Designing a Minibinder for a Bacterial Protein-Tyrosine-Phosphatase

The surface this binder covers is built mostly from loops, where tryptophan and tyrosine rings lie among acidic side chains and several arginines. It belongs to a bacterial protein-tyrosine-phosphatase with this sequence: MRGTDARKSGGRASGSATDLRSIVFVCWGNICRSPMAERVAEKLAADREMEDLVFTSAATSREEIGAPIDDRAVAVLRRHGYRTGGHAAHQVTRSEIEDAELVLAMEDIHLRKMLAIAPGADNLRLLTDFDPDAAPGSGIDDPWYGPGSGFERTLASIEGAIPGLLAHLDHHA

The binder is a helical protein of 64 residues that starts as: VEYYYYYYYYYYYYYGGEGDEARRRFRFLIRMDRLIQQLAKASPSERLKILAQMIRVIVVYLEQ

Backbone model:
């Protein structure tokens, strides 16, 4: 469906695609951390009636291109009330980085990979930069290697950071 | 222990410049092991899907 859905535009004034603010979450494979962050941000922004934001996610690698969200991430997202369908992993492009208002990495290595793709980018941040309770520079560890229980901790870390991200985006609207 | 080993290996190769290829190989081996375990538990109707997925994983790995 397009952003021209009459139901969505009926209660709000500005429905133009050119008014939308792109926020991109990036991790290694785009099947665990970054799609989880995307879906948490989507829901929490909607709860706050922040309708000018578009959340997407991408990978630094090509390993998972085309893949859906990891089943373990789907399970934890579903248990906590987040949308889980409609995902196909893709590798982040230079234009995606340059066109976004903000690109959120899960770890420092993702930042370095993205700077290699878009050397002049000044819109790259760690997602945990927005979590007041996170240690500086800590990032969010890759849960892919561990058991499914680790995905609860990953979700909690994301949920700890997204409110601060949204507050930041609201202040700079 | 298992998490410690993975984080140590992952961290070491990340910052060593060779980490991307080592990471790709390590993830490929783990993914294949997980698919083999799924295949062992699968019903006959599920086996073809898992085998197709294994082939796709191999093809993607070899092309990168």
């Amino acid at each position: 469906m397009r952003g021209t859905d009459a139901r969505k535009s009926g209660g709000r004034a500005s429905g133009s695609a050119t008014d939308l603010r792109s926020i991109v979450f990036v991790c290694w494979g785009n099947i665990c951390r970054s799609p989880m962050a995307e879906r948490v941000a989507e829901k929490l922004a909607a709860d706050r009636e922040m309708e000018d934001l578009v959340f997407t996610s991408a990978a630094t690698s090509r390993e998972e291109i085309g893949a859906p969200i990891d089943d373990r991430a789907v399970a934890v997202l579903r248990r906590h009330g987040y949308r889980t369908g409609g995902h196909a992993a893709h590798q982040v492009t230079r234009s995606e980085i340059e066109d976004a208002e903000l690109v959120l990495a899960m770890e420092d290595i993702h930042l370095r990979k993205m700077l290699a793709i878009a050397p002049g980018a000044d819109n790259l941040r760690l997602l945990t930069d927005f979590d007041p309770d996170a240690a500086p520079g800590s990032g969010i560890d890759d849960p892919w290697y561990g058991p499914g229980s680790g995905f609860e901790r990953t979700l909690a870390s994301i949920e700890g950071a997204i409110p601060g991200l949204l507050a930041h985006l609201d202040h700079h609207a | 222990v298992e998490y410690y080993y993975y984080y140590y290996y992952y961290y070491y190769y990340y910052y060593g410049g060779e980490g991307d290829e080592a990471r790709r190989r390590f993830r490929f081996l783990i993914r294949m092991d997980r698919l083999i375990q799924q295949l062992a538990k699968a019903s006959p109707s599920e086996r073809l899907k898992i085998l197709a997925q294994m082939i796709r994983v191999i093809v993607v790995y070899l092309e990168q």

All structures and shifts in binding described here are computed, and none has been checked by experiment. Each mutant is made from, and compared with, the parent sequence, meaning the best design so far.

Binder Tyr6 grazes target Tyr145, while binder Arg27 rests against the target's Trp28, Trp144 and Tyr145 and forms salt bridges with its Glu63, Glu64 and Asp142. What is the net effect of Y6K with R27L? A predicted loss in binding. The mutant cannot be placed reliably on the target, but leucine could keep none of those salt bridges, a likely cost.

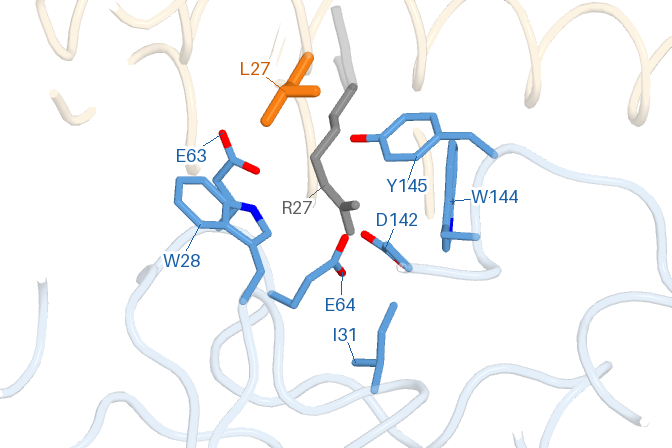
R27L near target Trp28, Glu63, Glu64, Asp142, Trp144 and Tyr145, with the old side chain gray, the new one orange and target residues blue. Dashes in these pictures mark polar contacts in a single prediction; the text follows the consensus of the predictions, so the two can differ.

Binder Tyr10 hydrogen-bonds to target Glu107 and touches target Tyr145, and binder Arg23 lies against target Trp28. Would Y10D with R23E be a gain or a loss? A computed loss, with no dependable structure. Two new carboxylates may be unwelcome beside this acidic surface.

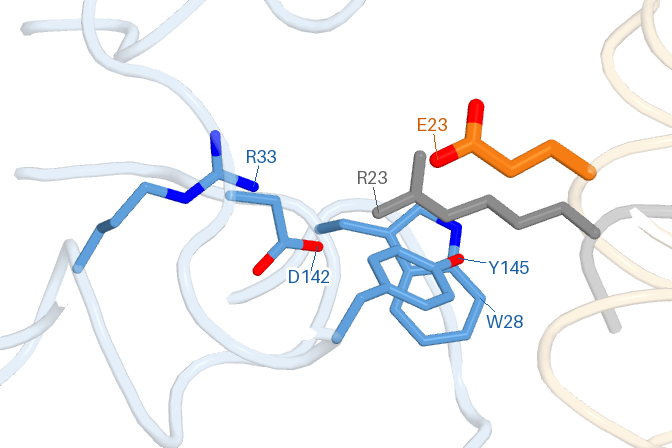
R23E with target Trp28, Arg33, Asp142 and Tyr145.

Binder Asp20 pairs with target Lys113 and, like binder Arg23, touches target Trp28. Is D20E with R23Y a help, a hindrance or neither? A predicted hindrance, and the binding position is uncertain. D20E preserves charge, so the missing arginine is a plausible cause, though the two changes are not separated.

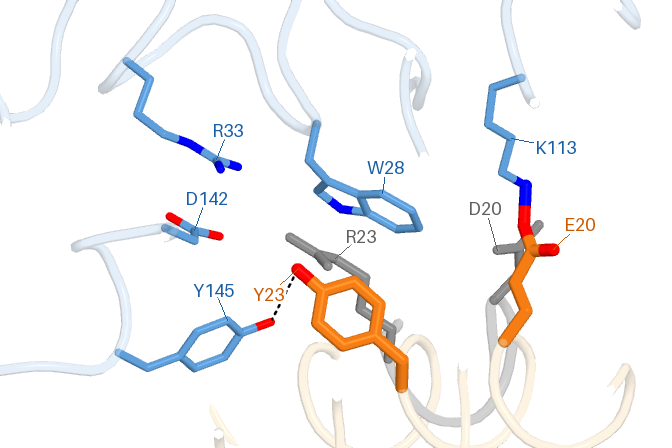
R23Y and D20E with target Trp28, Arg33, Lys113, Asp142 and Tyr145.

Binder Tyr3 covers target Gly146 and Pro147. Binder Arg34 hydrogen-bonds to the backbone of target Trp144 and Tyr145, close to the like charge of target Arg72. Where does Y3M with R34E land relative to the parent sequence? Below it in predicted binding, without a settled placement. The backbone bonds may be worth more than relief from repulsion, or the Tyr3 ring may be missed.

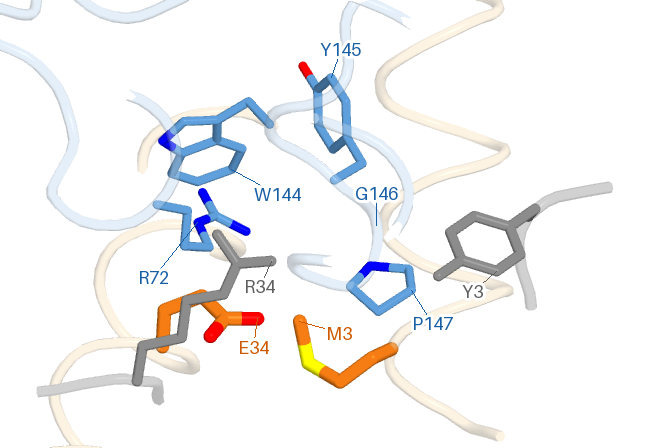
R34E and Y3M laid onto the parent's pose, with target Arg72 and Trp144 through Pro147.

Neither Val1 at the binder's tip nor Tyr13 in its first helix keeps steady contact with the target. What is the net effect of V1N with Y13K? A predicted gain, and this mutant becomes the parent sequence. Binder Lys13 forms salt bridges with target Glu107 and Asp141, which binder Tyr9 now also reaches, and binder Tyr5 meets target Tyr145. Binder Asn1 stays free, so the lysine's charge pairing is the likelier explanation.

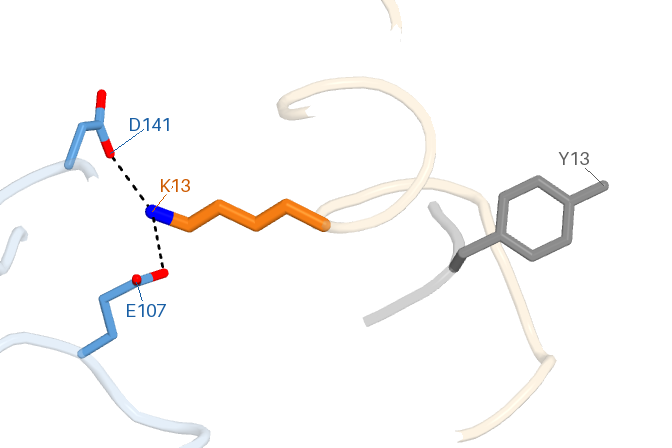
Y13K with target Glu107 and Asp141, the old binder laid onto the new pose.

Binder Glu2 touches target Pro147, while binder Arg31 pairs with target Glu64 and leans on target Trp144. Would E2Y with R31L be a gain or a loss? A large predicted loss, leaving no trustworthy complex. The broken salt bridge and a bulky ring at position 2 could both contribute.

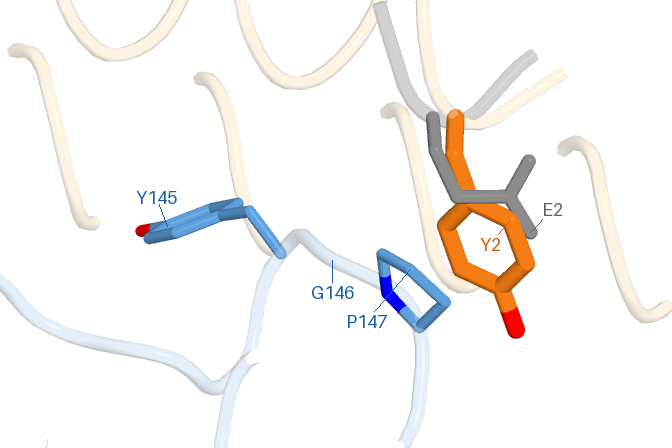
E2Y with target Tyr145, Gly146 and Pro147.

Gly17, in the binder's second helix, has no lasting target contact. Does G17K help, hinder or neither? Neither, really: predicted binding is about the same, and the parent sequence stays. The lysine finds no partner, and binder Arg27 loses touch with target Tyr145.

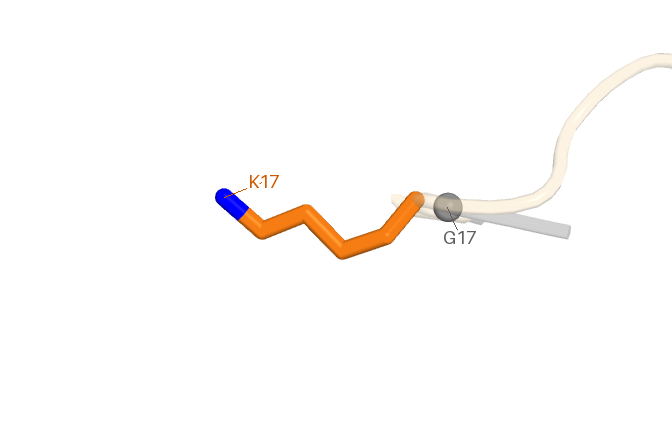
G17K, with no target residue near enough to draw.

Where does R31L alone land, replacing the binder arginine that engages target Glu64 and Trp144? Below the parent sequence in the prediction. No clear arrangement emerges, but leaving target Glu64 unpaired probably hurts. The steeper fall alongside E2Y suggests that change has its own cost.

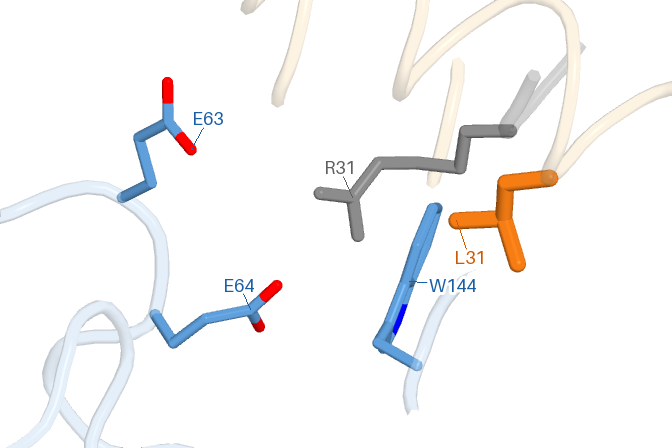
R31L with target Glu63, Glu64 and Trp144.

What is the net effect of R23Y with R31L, which takes one binder arginine from target Trp28 and another from target Glu64 and Trp144? A computed loss in binding, with the contacts unresolved. Removing two positive charges presumably weakens the match to the target's acids.

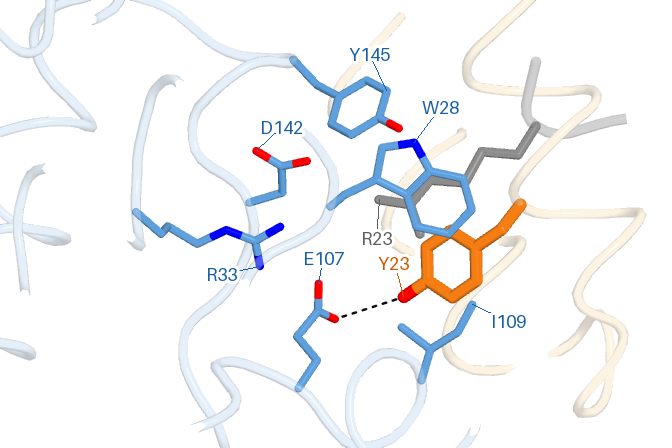
R23Y with target Trp28, Glu107, Ile109, Asp142 and Tyr145.

Gln53, in the binder's third helix, has no steady target partner, while binder Arg31 still holds target Glu64 and Trp144. Would R31L with Q53R be a gain or a loss? A predicted gain, and both changes are carried forward. Binder Arg53 takes over the salt bridge to target Glu64 and hydrogen-bonds to the backbone of target Glu63, while binder Leu31 nestles against target Glu63 and Trp144. Since R31L alone loses ground, Q53R makes the difference, probably by supplying the charge from another helix. Elsewhere, binder Asp20 gains target Ile109 and Arg112, the binder's own Glu63 pairs with target Arg62, and binder Arg27 loses its bridge to target Glu63.

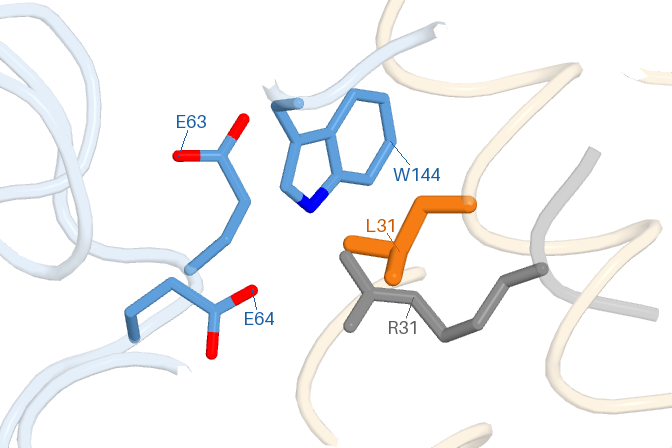
R31L with target Glu63, Glu64 and Trp144.

Binder Asp20 now contacts target Ile109 and Arg112, and binder Arg34 touches target Tyr145 while bonding to that loop's backbone. What is the verdict on D20E with R34F? A major hindrance to predicted binding. The model offers no firm placement, but phenylalanine's inability to make those hydrogen bonds is a likely reason.

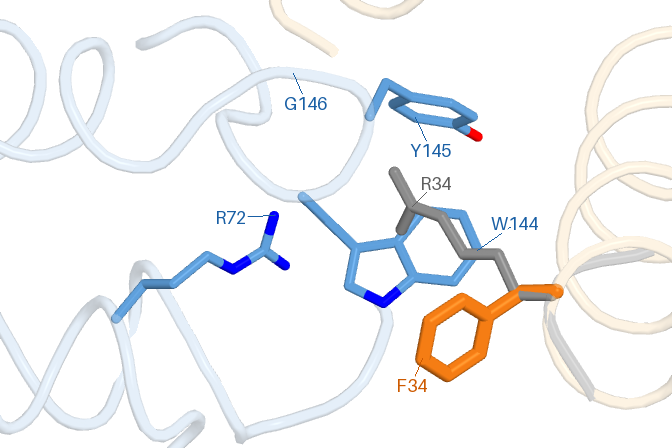
R34F laid onto the parent's pose, with target Arg72, Trp144, Tyr145 and Gly146.

Binder Tyr9 hydrogen-bonds to the target's Glu107 and Asp142 backbone and lies against its Asp141 and Tyr145. Binder Arg53 holds target Glu63 and Glu64. Where does Y9R with R53Q land? Far below the parent sequence in computed binding, with no reliable structure. The reversal likely leaves target Glu64 unpaired again, and a well-connected ring goes too.

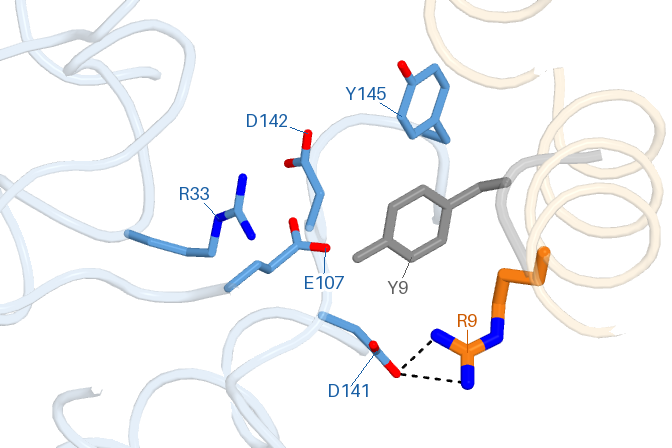
Y9R with target Arg33, Glu107, Asp141, Asp142 and Tyr145.

Binder Arg23 now pairs with target Glu107 and touches target Ile109, while binder Leu31 meets target Glu63 and Trp144. What is the net effect of R23V with L31I? A large predicted loss, with the geometry left uncertain. Valine cannot form the salt bridge, and two beta-branched residues may also destabilize the helix.

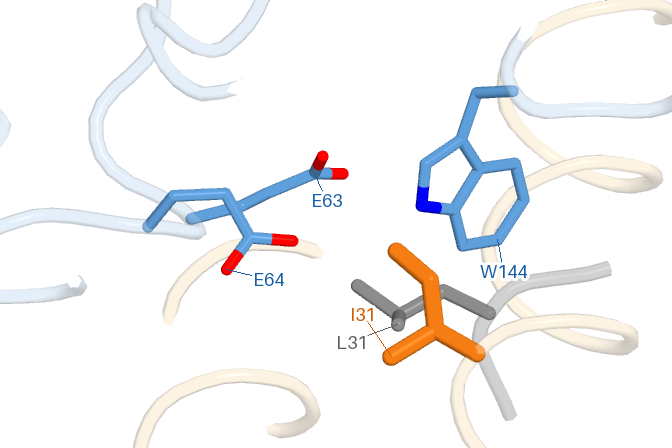
L31I with target Glu63, Glu64 and Trp144.

Binder Arg34 bonds to the target backbone at Trp144 and Tyr145, and binder Val60 touches target Arg62. Would R34Y with V60P be a gain or a loss? A large computed loss, with no convincing fit. Tyrosine is unlikely to reproduce arginine's bonds, and proline may disrupt the third helix.

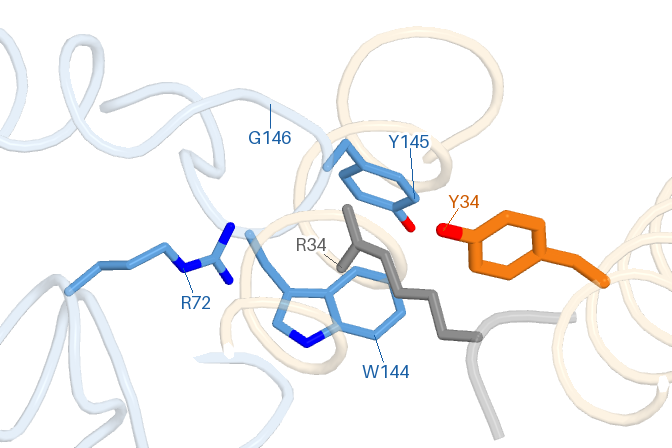
R34Y laid onto the parent's pose, with target Arg72, Trp144, Tyr145 and Gly146.

Binder Glu2 touches target Gly146 and Pro147, binder Arg27 sits among the target's rings and pairs with its Asp142, and binder Arg34 holds the target backbone. Do E2R, R27E and R34L together help or hinder? They are predicted to hinder greatly, and the new contacts cannot be assigned. An acid facing target Asp142 and the lost backbone bonds are both plausible causes.

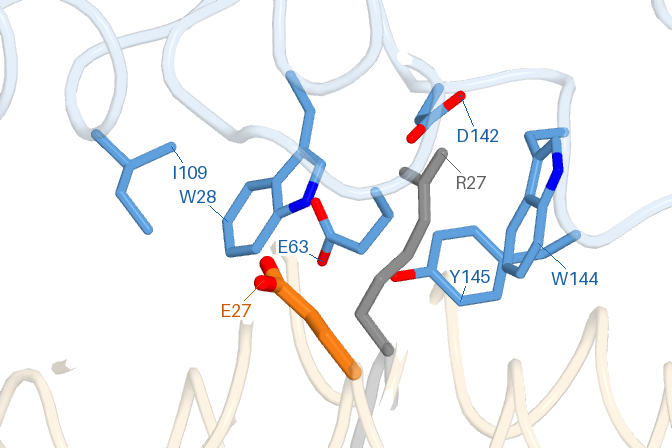
R27E laid onto the parent's pose, with target Trp28, Asp142, Trp144 and Tyr145.

Binder Val60 rests against target Arg62, which the binder's terminal Gln64 only brushes. Where does V60I with Q64D land? Above the parent sequence in predicted binding, so it takes over. Binder Asp64 forms a salt bridge with target Arg62, and binder Ile60 reaches target Arg62 and Glu63. Either could explain the gain, which comes despite binder Tyr9 letting go of target Glu107 and Asp141.

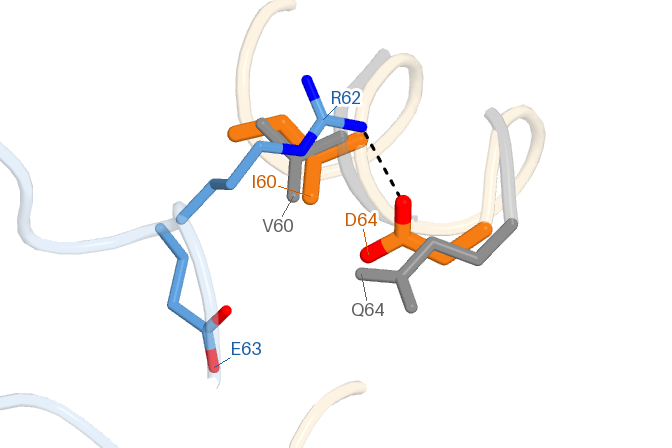
V60I and Q64D with target Arg62 and Glu63.

Binder Gly17 lacks a target partner, binder Asp20 engages target Ile109 and Arg112, and binder Ile30 lies on target Trp144 and Tyr145. What is the net effect of G17K, D20E and I30V? A predicted gain, and all three are kept. Binder Lys17 touches target Arg112, while binder Glu20 and Val30 preserve the old contacts. Binder Tyr9 regains target Glu107 and Asp141, and binder Tyr6 hydrogen-bonds to the backbone of target Asp142. A subtle resettling may be responsible, though no single change can be credited. The earlier losses involving D20E may therefore stem from its companions.

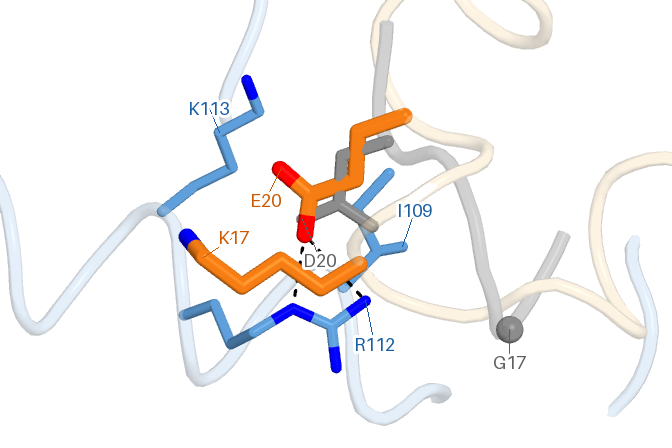
D20E and G17K with target Ile109, Arg112 and Lys113.

Binder Tyr14, initially against target Trp28 and Ile109, no longer has a steady contact. Would Y14Q be a gain or a loss? A predicted gain, and the change is kept. Glutamine makes no lasting contact either, so the interface does not explain the result.

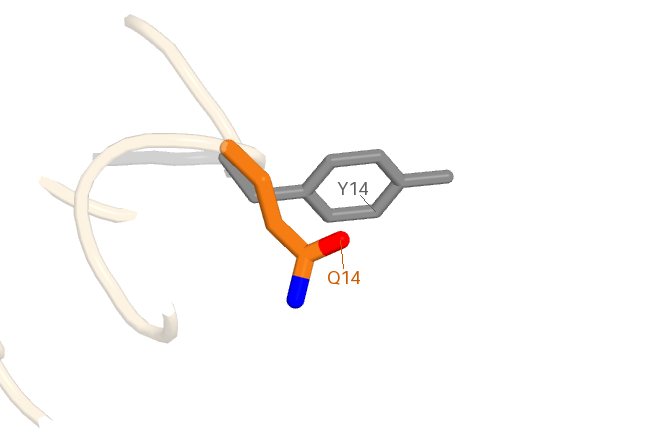
Y14Q, with no target residue near enough to draw.

The best design overall carries V1N, Y13K, Y14Q, G17K, D20E, I30V, R31L, Q53R, V60I and Q64D. It has a confidently modelled interface and is predicted to bind far better than the starting design: NEYYYYYYYYYYKQYGKEGEEARRRFRFLVLMDRLIQQLAKASPSERLKILARMIRVIVIYLED

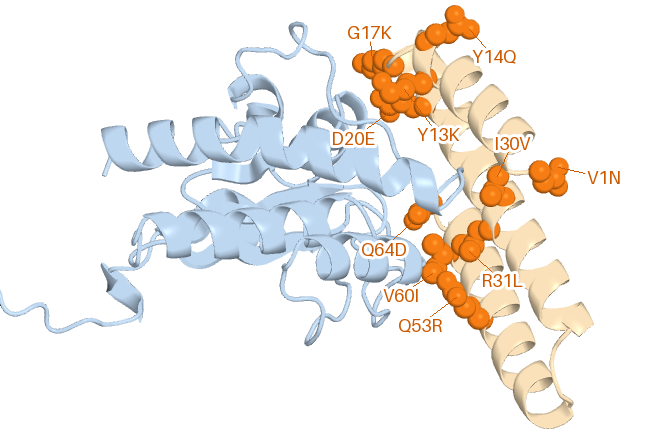
The whole final complex, with the target pale blue, the binder pale orange and side chains that differ from the start as orange spheres.

The predictions favor a binder that covers the target's aromatic rings and matches the charges around them. At the center, binder Arg27 lies against target Trp28, Trp144 and Tyr145 and pairs with target Asp142, while binder Arg34 hydrogen-bonds to the loop backbone. Aliphatic side chains at binder positions 30 and 31 cover target Trp144, and rings at binder positions 5, 6, 9 and 26 surround target Tyr145.

Around that center, they favor positive side chains at binder positions 13, 23 and 53, facing target Asp141, Glu107 and Glu64 respectively. Acids suit binder position 20, facing target Arg112, and binder positions 63 and 64, facing target Arg62. The clearest thing to avoid is leaving target Glu64 without a positive partner. Mutants that replace binder Arg23, Arg27, Arg34, Tyr9 or Tyr10, or put proline in the third helix, are also disfavored, although each of those changes appears only in combination with others.